# Side-chain replacements in a nanobody against a DUF2835 family protein

The target is a DUF2835 family protein from Gammaproteobacteria.

Target sequence: MSNPGPAVSSIDVRLSIPAQEYLRLYQSGVANVSAVAVDGRRVQFPSRALRPFVTHQGVVGMFRLYLDEDNRLVNLVRV

Starting nanobody, numbered sequentially along the chain: QVQLQESGGGLVQPGGSLTLSCAASGYTSSINVMGWFRQAPGKENEGVAAIGTSSGRTTYADSVKGRFTISRDNAKDTVYLRMNSLKPEDTAIYYCASFSLDRSTRTLTIYWGQGTQVTVSS

Predicted complex (target, then binder):
């Protein structure tokens, strides 16, 4: 089993985007979400990375962003 | 850039009422939506209510419809959550959040408050 590309850090962020506001994101052409992580840093990441987690209630939960050496998003999971 | 300050949480008996406040400061002209979210122990974060700052349009979770009312005081950049007929299931930390859309960068920026505890217990 090979590892995916190396994630060298992770940042946790809490999100609670109501379903109707998430729909407005798509209708308005939003490409990025910027939010304050648990550690106080502001992180920005592609809104499309949230697509697998959209439900009837929108996007809700605590999410972990795995970043590579260049601070690019490698993976995003709900924790 | 935007700071949110919640207040008004506390202990209340079932059937009681409580009003939460969230004051926004900083670059508040950028805020498009403000809302309330809650987290109970062992449960996922839940959206409660939201209000558009320009449109005044409100949305509510099904679990609170008819009991909770969100409103906004434009002059003070403050939103309120009036909670009536409170139930033990409403016990949670309530967070204020704001959503700012910058169309030039196509970025949705989200700010969170510190949270205020609401406990509904006899």
């Amino acid at each position: 089993m090979s590892n995916p590309g190396p994630a060298v850090s992770s940042i946790d962020v809490r999100l609670s985007i109501p379903a109707q506001e998430y729909l407005r994101l798509y209708q308005s052409g939003v490409a990025n979400v910027s939010a304050v992580a648990v550690d106080g840093r502001r992180v920005q990441f592609p809104s499309r990375a949230l697509r697998p987690f959209v439900t009837h209630q929108g996007v809700v939960g605590m999410f972990r962003l795995y970043l590579d050496e260049d601070n690019r998003l490698v993976n995003l999971v709900r924790v | 850039q935007v700071q949110l300050q919640e207040s008004g949480g506390g202990l209340v008996q079932p059937g009681g009422s409580l009003t939460l406040s969230c004051a926004a400061s900083g670059y508040t002209s950028s805020i498009n939506v403000m809302g309330w979210f809650r987290q109970a122990p062992g449960k996922e974060n839940e959206g409660v209510a939201a209000i558009g700052t320009s449109s005044g349009r409100t949305t509510y979770a099904d679990s609170v419809k008819g009991r909770f009312t969100i409103s906004r005081d434009n002059a003070k950049d403050t939103v309120y959550l009036r909670m009536n007929s409170l139930k033990p299931e409403d016990t949670a930390i309530y967070y204020c959040a704001s959503f700012s859309l910058d169309r030039s960068t196509r970025t949705l920026t989200i700010y969170w408050g510190q949270g205020t505890q609401v406990t509904v217990s006899s």

All structures and binding effects here are computed, not measured.

## 1. L108R + Y111V

The binder is changed by L108R + Y111V, and severe impairment of binding is predicted. In the starting CDR3, Leu108 rests on target Leu25 and makes backbone hydrogen bonds with target Asn32 and Ser34, while Tyr111 lies against target Arg42. The mutant has no reliable pose. A charge beside Leu25 may be costly, but either replacement could be responsible.

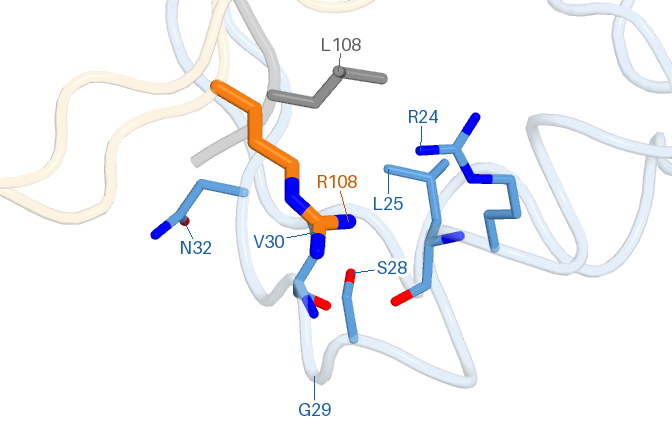
L108R overlaid on the earlier pose near target Leu25, Val30 and Asn32, with the old side chain gray, the new one orange and target residues blue. These views use one predicted model apiece and draw its polar contacts as dashes; the discussion ignores those that don't recur across predictions.

## 2. L101Q + T107A

The predicted effect of L101Q + T107A on binding is strongly negative. In CDR3, Leu101 only grazes target Ser28 and Val30, and Thr107 sits against target Asn32. No dependable pose emerges afterward. Alanine may weaken the extended backbone that threonine favors, and glutamine removes a nonpolar side chain.

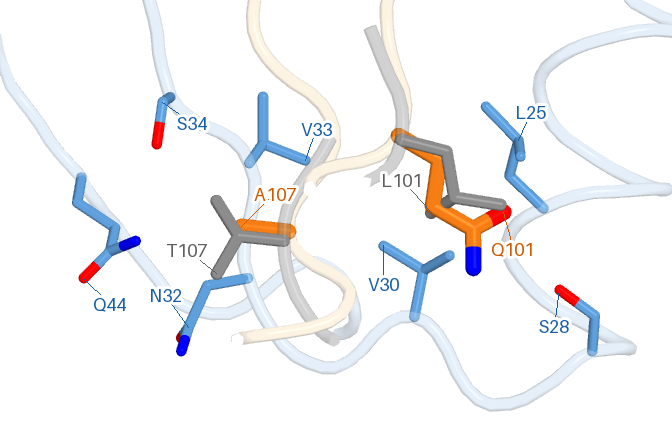
L101Q and T107A with target Ser28, Val30 and Asn32.

## 3. L108E + Y111A

From what the model says, L108E + Y111A likely diminishes binding greatly. The mutant cannot be placed with confidence. Both charges have now been tried in place of the leucine that meets target Leu25, suggesting a nonpolar site, though each mutant also gives up the binder's Tyr111.

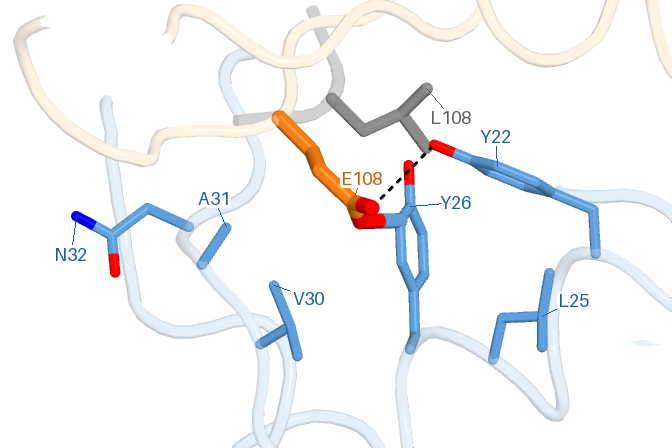
L108E with target Tyr22, Leu25 and Val30.

## 4. R106N + I110P

With R106N + I110P, a large impairment of binding is predicted. Arg106 in CDR3 pairs its backbone with target Ala31 and Asn32. Binder Ile110 touches target Ile17 and Val33 and hydrogen-bonds through its backbone to target Ser34 and Arg42. The mutant's pose is unresolved. Proline lacks an amide hydrogen, so it plausibly interrupts this strand-like pairing.

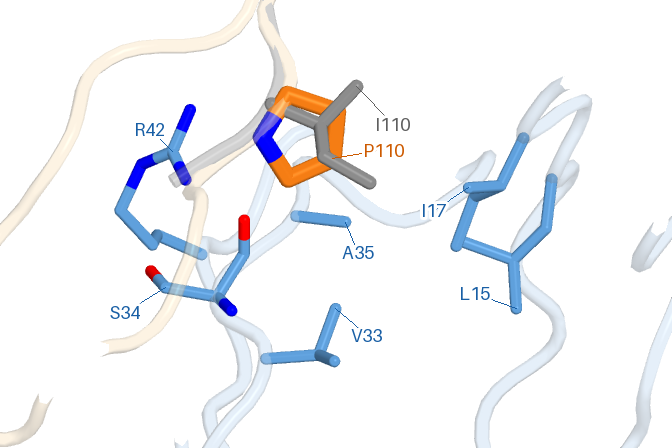
I110P overlaid on the earlier pose near target Ile17, Val33 and Ser34.

## 5. G52R + F99L

The computed effect of G52R + F99L on binding is positive. Gly52 in CDR2 has no lasting contact, whereas arginine forms a salt bridge with target Glu21 and lies against target Arg24, despite their like charges. In CDR3, Phe99 covers target Ser16, Ile17 and Pro18; leucine meets target Glu21 instead. Binder Leu108 also gains target Ile17.

The salt bridge is an attractive explanation, but it is not tested alone. This mutant becomes the best design so far.

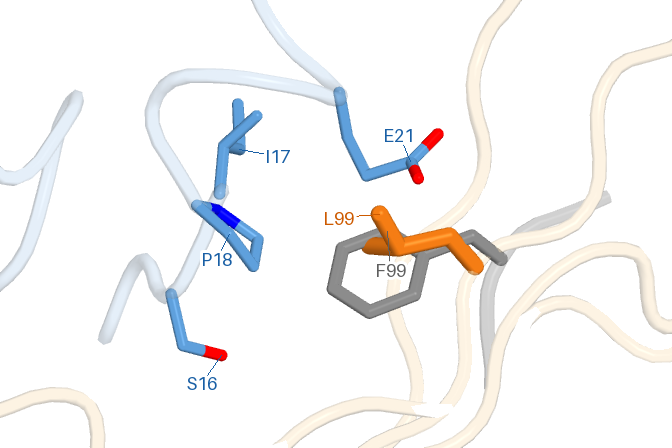
F99L with target Ser16, Ile17, Pro18 and Glu21.

## 6. R52L + T107I

The model suggests that R52L + T107I greatly weakens binding, and it finds no trustworthy pose. Leucine cannot reproduce the salt bridge to target Glu21. Isoleucine keeps threonine's branching but removes the hydroxyl beside polar target Asn32. Either loss could matter.

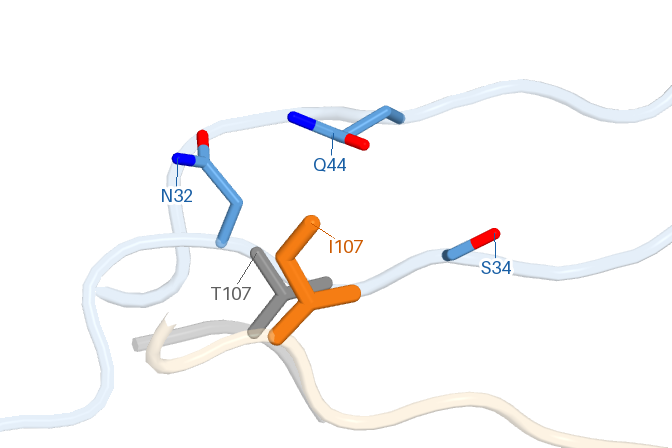
T107I with target Asn32, Ser34 and Gln44.

## 7. L99K + L101N

The binder receives L99K + L101N, and the prediction is a major loss of binding. Before the change, binder Leu99 touches target Glu21 and binder Leu101 touches target Val30. Afterward the nanobody sits differently, and neither new residue keeps a stable contact. Lysine gains no salt bridge to Glu21, so a nearby opposite charge is no guarantee of pairing.

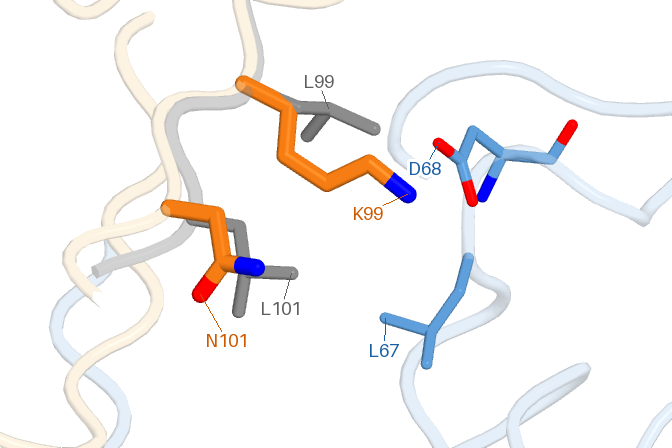
L99K and L101N near target Leu67 and Asp68, with the old binder overlaid on the new pose.

## 8. A97I + L108N

The expected effect of A97I + L108N on binding is sharply negative. Ala97, at the base of CDR3, just brushes target Ser16, while binder Leu108 contacts target Ile17 and Leu25. The mutant has no credible pose. Isoleucine may crowd the loop's base, and asparagine is probably a poor partner for those two hydrocarbon side chains.

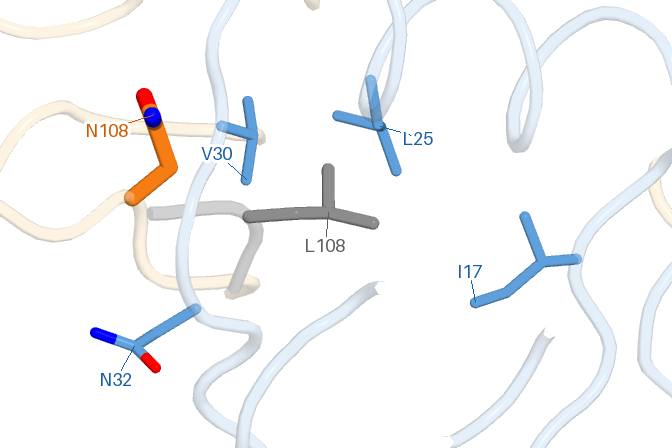
L108N with target Ile17, Leu25 and Val30.

## 9. R52Y + Y111S

According to the model, R52Y + Y111S likely reduces binding considerably. Binder Tyr52 hydrogen-bonds to target Gln20 and leans on target Glu21, but the salt bridge is gone. Binder Ser111 loses the tyrosine's contact with target Arg42 and finds no substitute. The new hydrogen bond apparently cannot offset these losses.

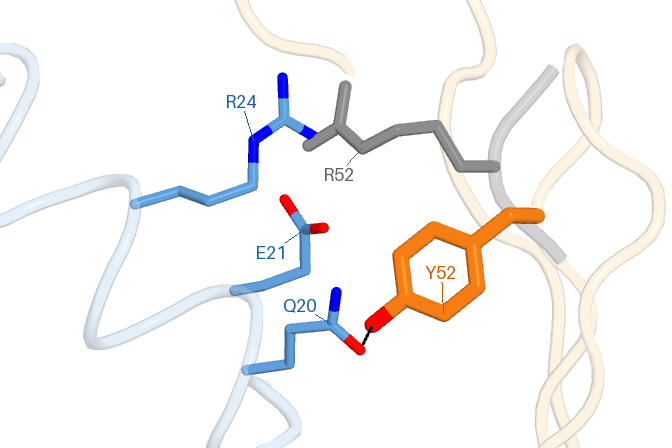
R52Y with target Gln20, Glu21 and Arg24.

## 10. L101V + I110F

The binder is changed by L101V + I110F, and a large enhancement of binding is predicted. Binder Phe110 keeps the backbone bond to target Ser34 but trades isoleucine's contacts with target Ile17, Val33 and Arg42 for target Arg14, Leu15 and Ser16. Binder Val101 scarcely reaches target Val30, and binder Leu108 loses target Ile17.

A broad ring lying against the target's strand is the likelier source of the gain, though the two replacements are not separated. Both join the best design so far.

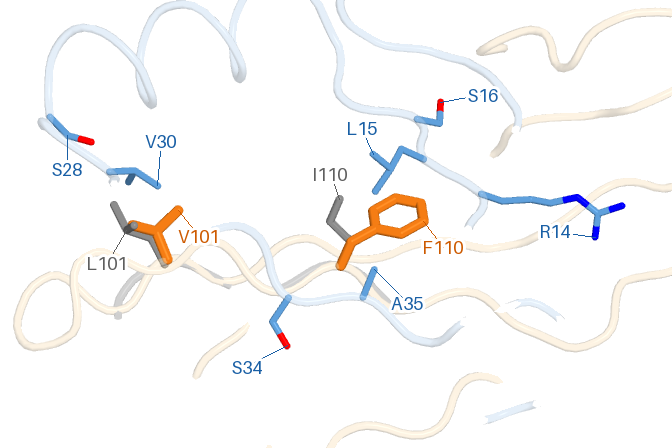
L101V and I110F with target Arg14, Leu15, Ser16 and Val30.

## 11. R52N + F110Y

The modelled effect of R52N + F110Y on binding is negative. Binder Asn52 reaches target Glu21 with a hydrogen bond in place of the salt bridge. Binder Tyr110 leaves target Arg14, contacts target Leu15, Ser16, Ile17 and Ala35, and hydrogen-bonds to the Ser16 backbone. Elsewhere, binder Val101 gains target Leu25 while binder Leu99 loses Glu21. The lost charge pair or the burial of a hydroxyl may outweigh the additions.

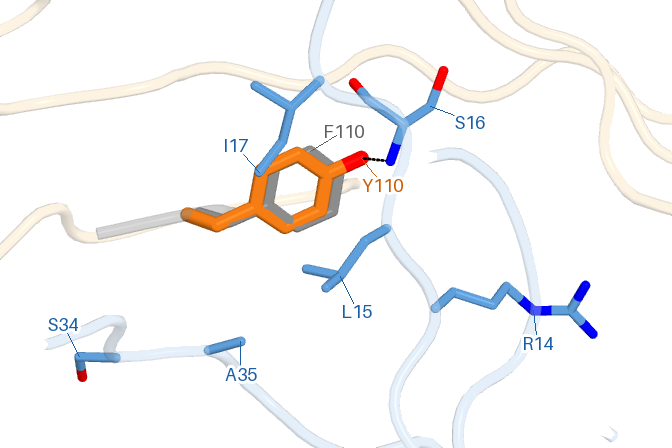
F110Y with target Leu15, Ser16, Ile17 and Ala35.

## 12. L108I + F110A

From what the model says, L108I + F110A likely diminishes binding. Binder Ile108 adds target Val30 and Val33 to its contact with Leu25. Binder Ala110 keeps the backbone bond to target Ser34 but loses all the ring's packing. Since the backbone pairing survives at both positions, the missing ring is the more plausible cause.

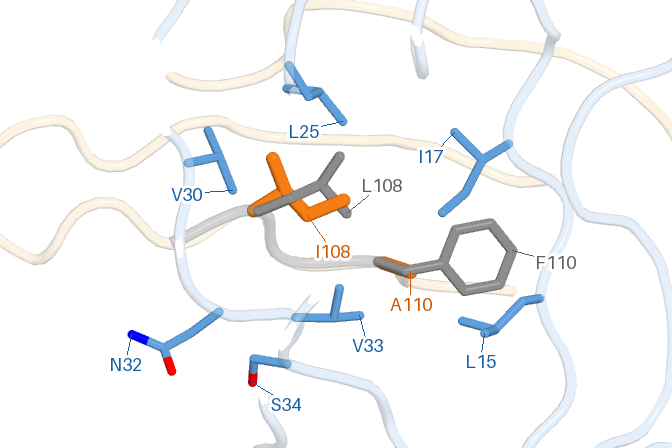
L108I and F110A with target Leu15, Leu25, Val30 and Val33.

## 13. L99F + F110I

L99F + F110I restores two starting residues, and a heavy loss of binding is predicted. Binder Phe99 returns to target Ser16, Ile17 and Pro18. Binder Ile110 touches target Ile17 and Ala35 and regains its backbone bond to target Arg42, but abandons target Arg14, Leu15 and Ser16. Binder Asn45 and Val101 pick up target Arg14 and Val30, respectively.

Arg52 and Val101 are still in the binder, so they alone cannot sustain the predicted gains. Leu99, Phe110 or both must contribute.

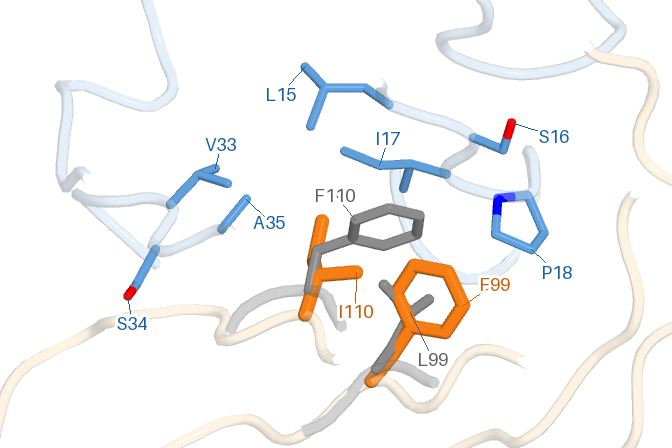
L99F and F110I with target Ser16, Ile17, Pro18 and Ala35.

## 14. R57S + L108V

The predicted effect of R57S + L108V on binding is positive. Arg57 in CDR2 only skims target Gln20, and serine makes no persistent contact. Binder Val108 preserves the backbone pairing and nestles against target Leu25, Val30 and Val33, where leucine meets only Leu25. Binder Leu99 loses target Glu21, and binder Tyr111 loosens from target Arg42.

Valine's branching suits a strand and may fit this nonpolar patch better, although removing Arg57 could also help. This mutant is now the best design so far.

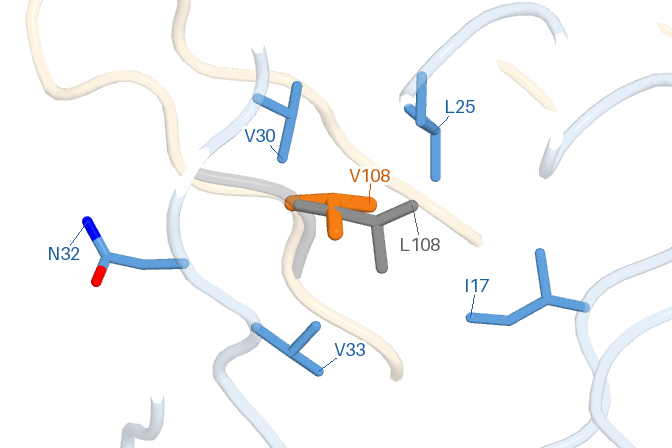
L108V with target Leu25, Val30 and Val33.

## 15. R106Y + Y111R

The model indicates that R106Y + Y111R greatly diminishes binding. Binder Tyr106 keeps the backbone pairing with target Ala31 and Asn32, but loses arginine's packing on Ala31 and its hydrogen bond to the target Gly29 backbone. Binder Arg111 rests on target Val36, which tyrosine hardly touches, and may bring unwelcome charge toward target Arg42. Framework Tyr95 also stops packing against target Arg14. Backbone pairing alone seems insufficient.

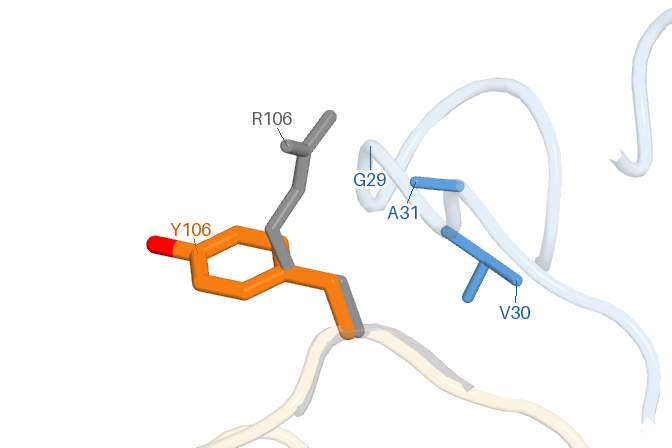
R106Y with target Gly29, Val30 and Ala31.

## 16. V33Y + R52L

The binder is changed by V33Y + R52L, and marked impairment of binding is predicted. Val33 in CDR1 touches target Glu21; tyrosine adds target Pro18 and a hydrogen bond to the target Ser16 backbone. Binder Leu52 still meets target Arg24 but forms no salt bridge, and binder Leu99 loses target Ile17. The missing charge pair probably hurts, and the ring may also displace Leu99.

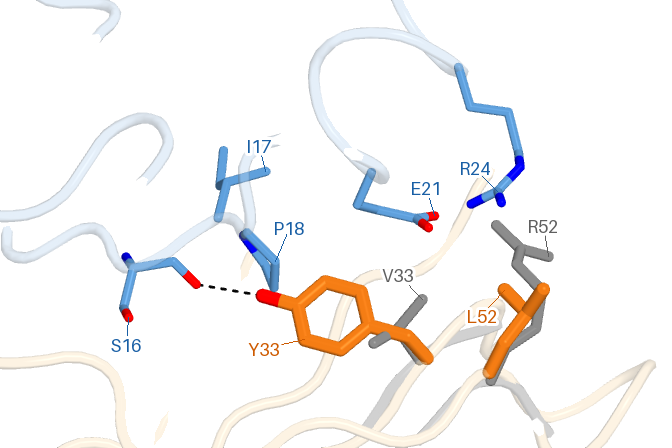
V33Y and R52L with target Ser16, Pro18, Glu21 and Arg24.

## What this target wants from a binder

The best design overall is mutant 14, carrying G52R + R57S + F99L + L101V + L108V + I110F. Its interface is modelled with confidence, and it is predicted to bind far better than the starting nanobody.

Final sequence: QVQLQESGGGLVQPGGSLTLSCAASGYTSSINVMGWFRQAPGKENEGVAAIRTSSGSTTYADSVKGRFTISRDNAKDTVYLRMNSLKPEDTAIYYCASLSVDRSTRTVTFYWGQGTQVTVSS

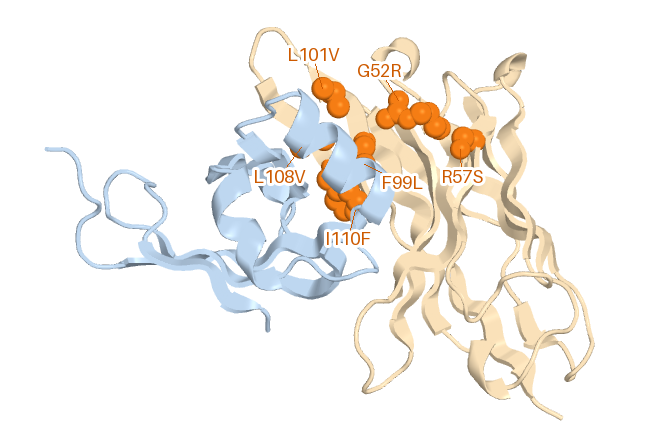
The final complex, with the target pale blue, the binder pale orange and side chains that differ from the start as orange spheres.

The predictions favor a CDR3 whose backbone at positions 106, 108 and 110 pairs with target Ala31, Asn32 and Ser34. Along it, they prefer arginine at 106 reaching target Gly29, a branched nonpolar residue at 108 against target Leu25, Val30 and Val33, and phenylalanine at 110 across target Arg14, Leu15 and Ser16. Binder Leu99 covers target Ile17, while framework Phe37, Gln39, Tyr95 and Trp112 gather around target Arg14.

In CDR2, they favor arginine at 52 opposite target Glu21, since every mutant that removes it fares worse. Binder Thr107 and Tyr111 are also best retained, while position 57 tolerates serine.

The predictions disfavor proline in the paired strand, polar or charged residues at binder positions 99, 101 and 108, and giving up the ring at 110. Because every mutant carries two replacements, these preferences for single positions remain inferences.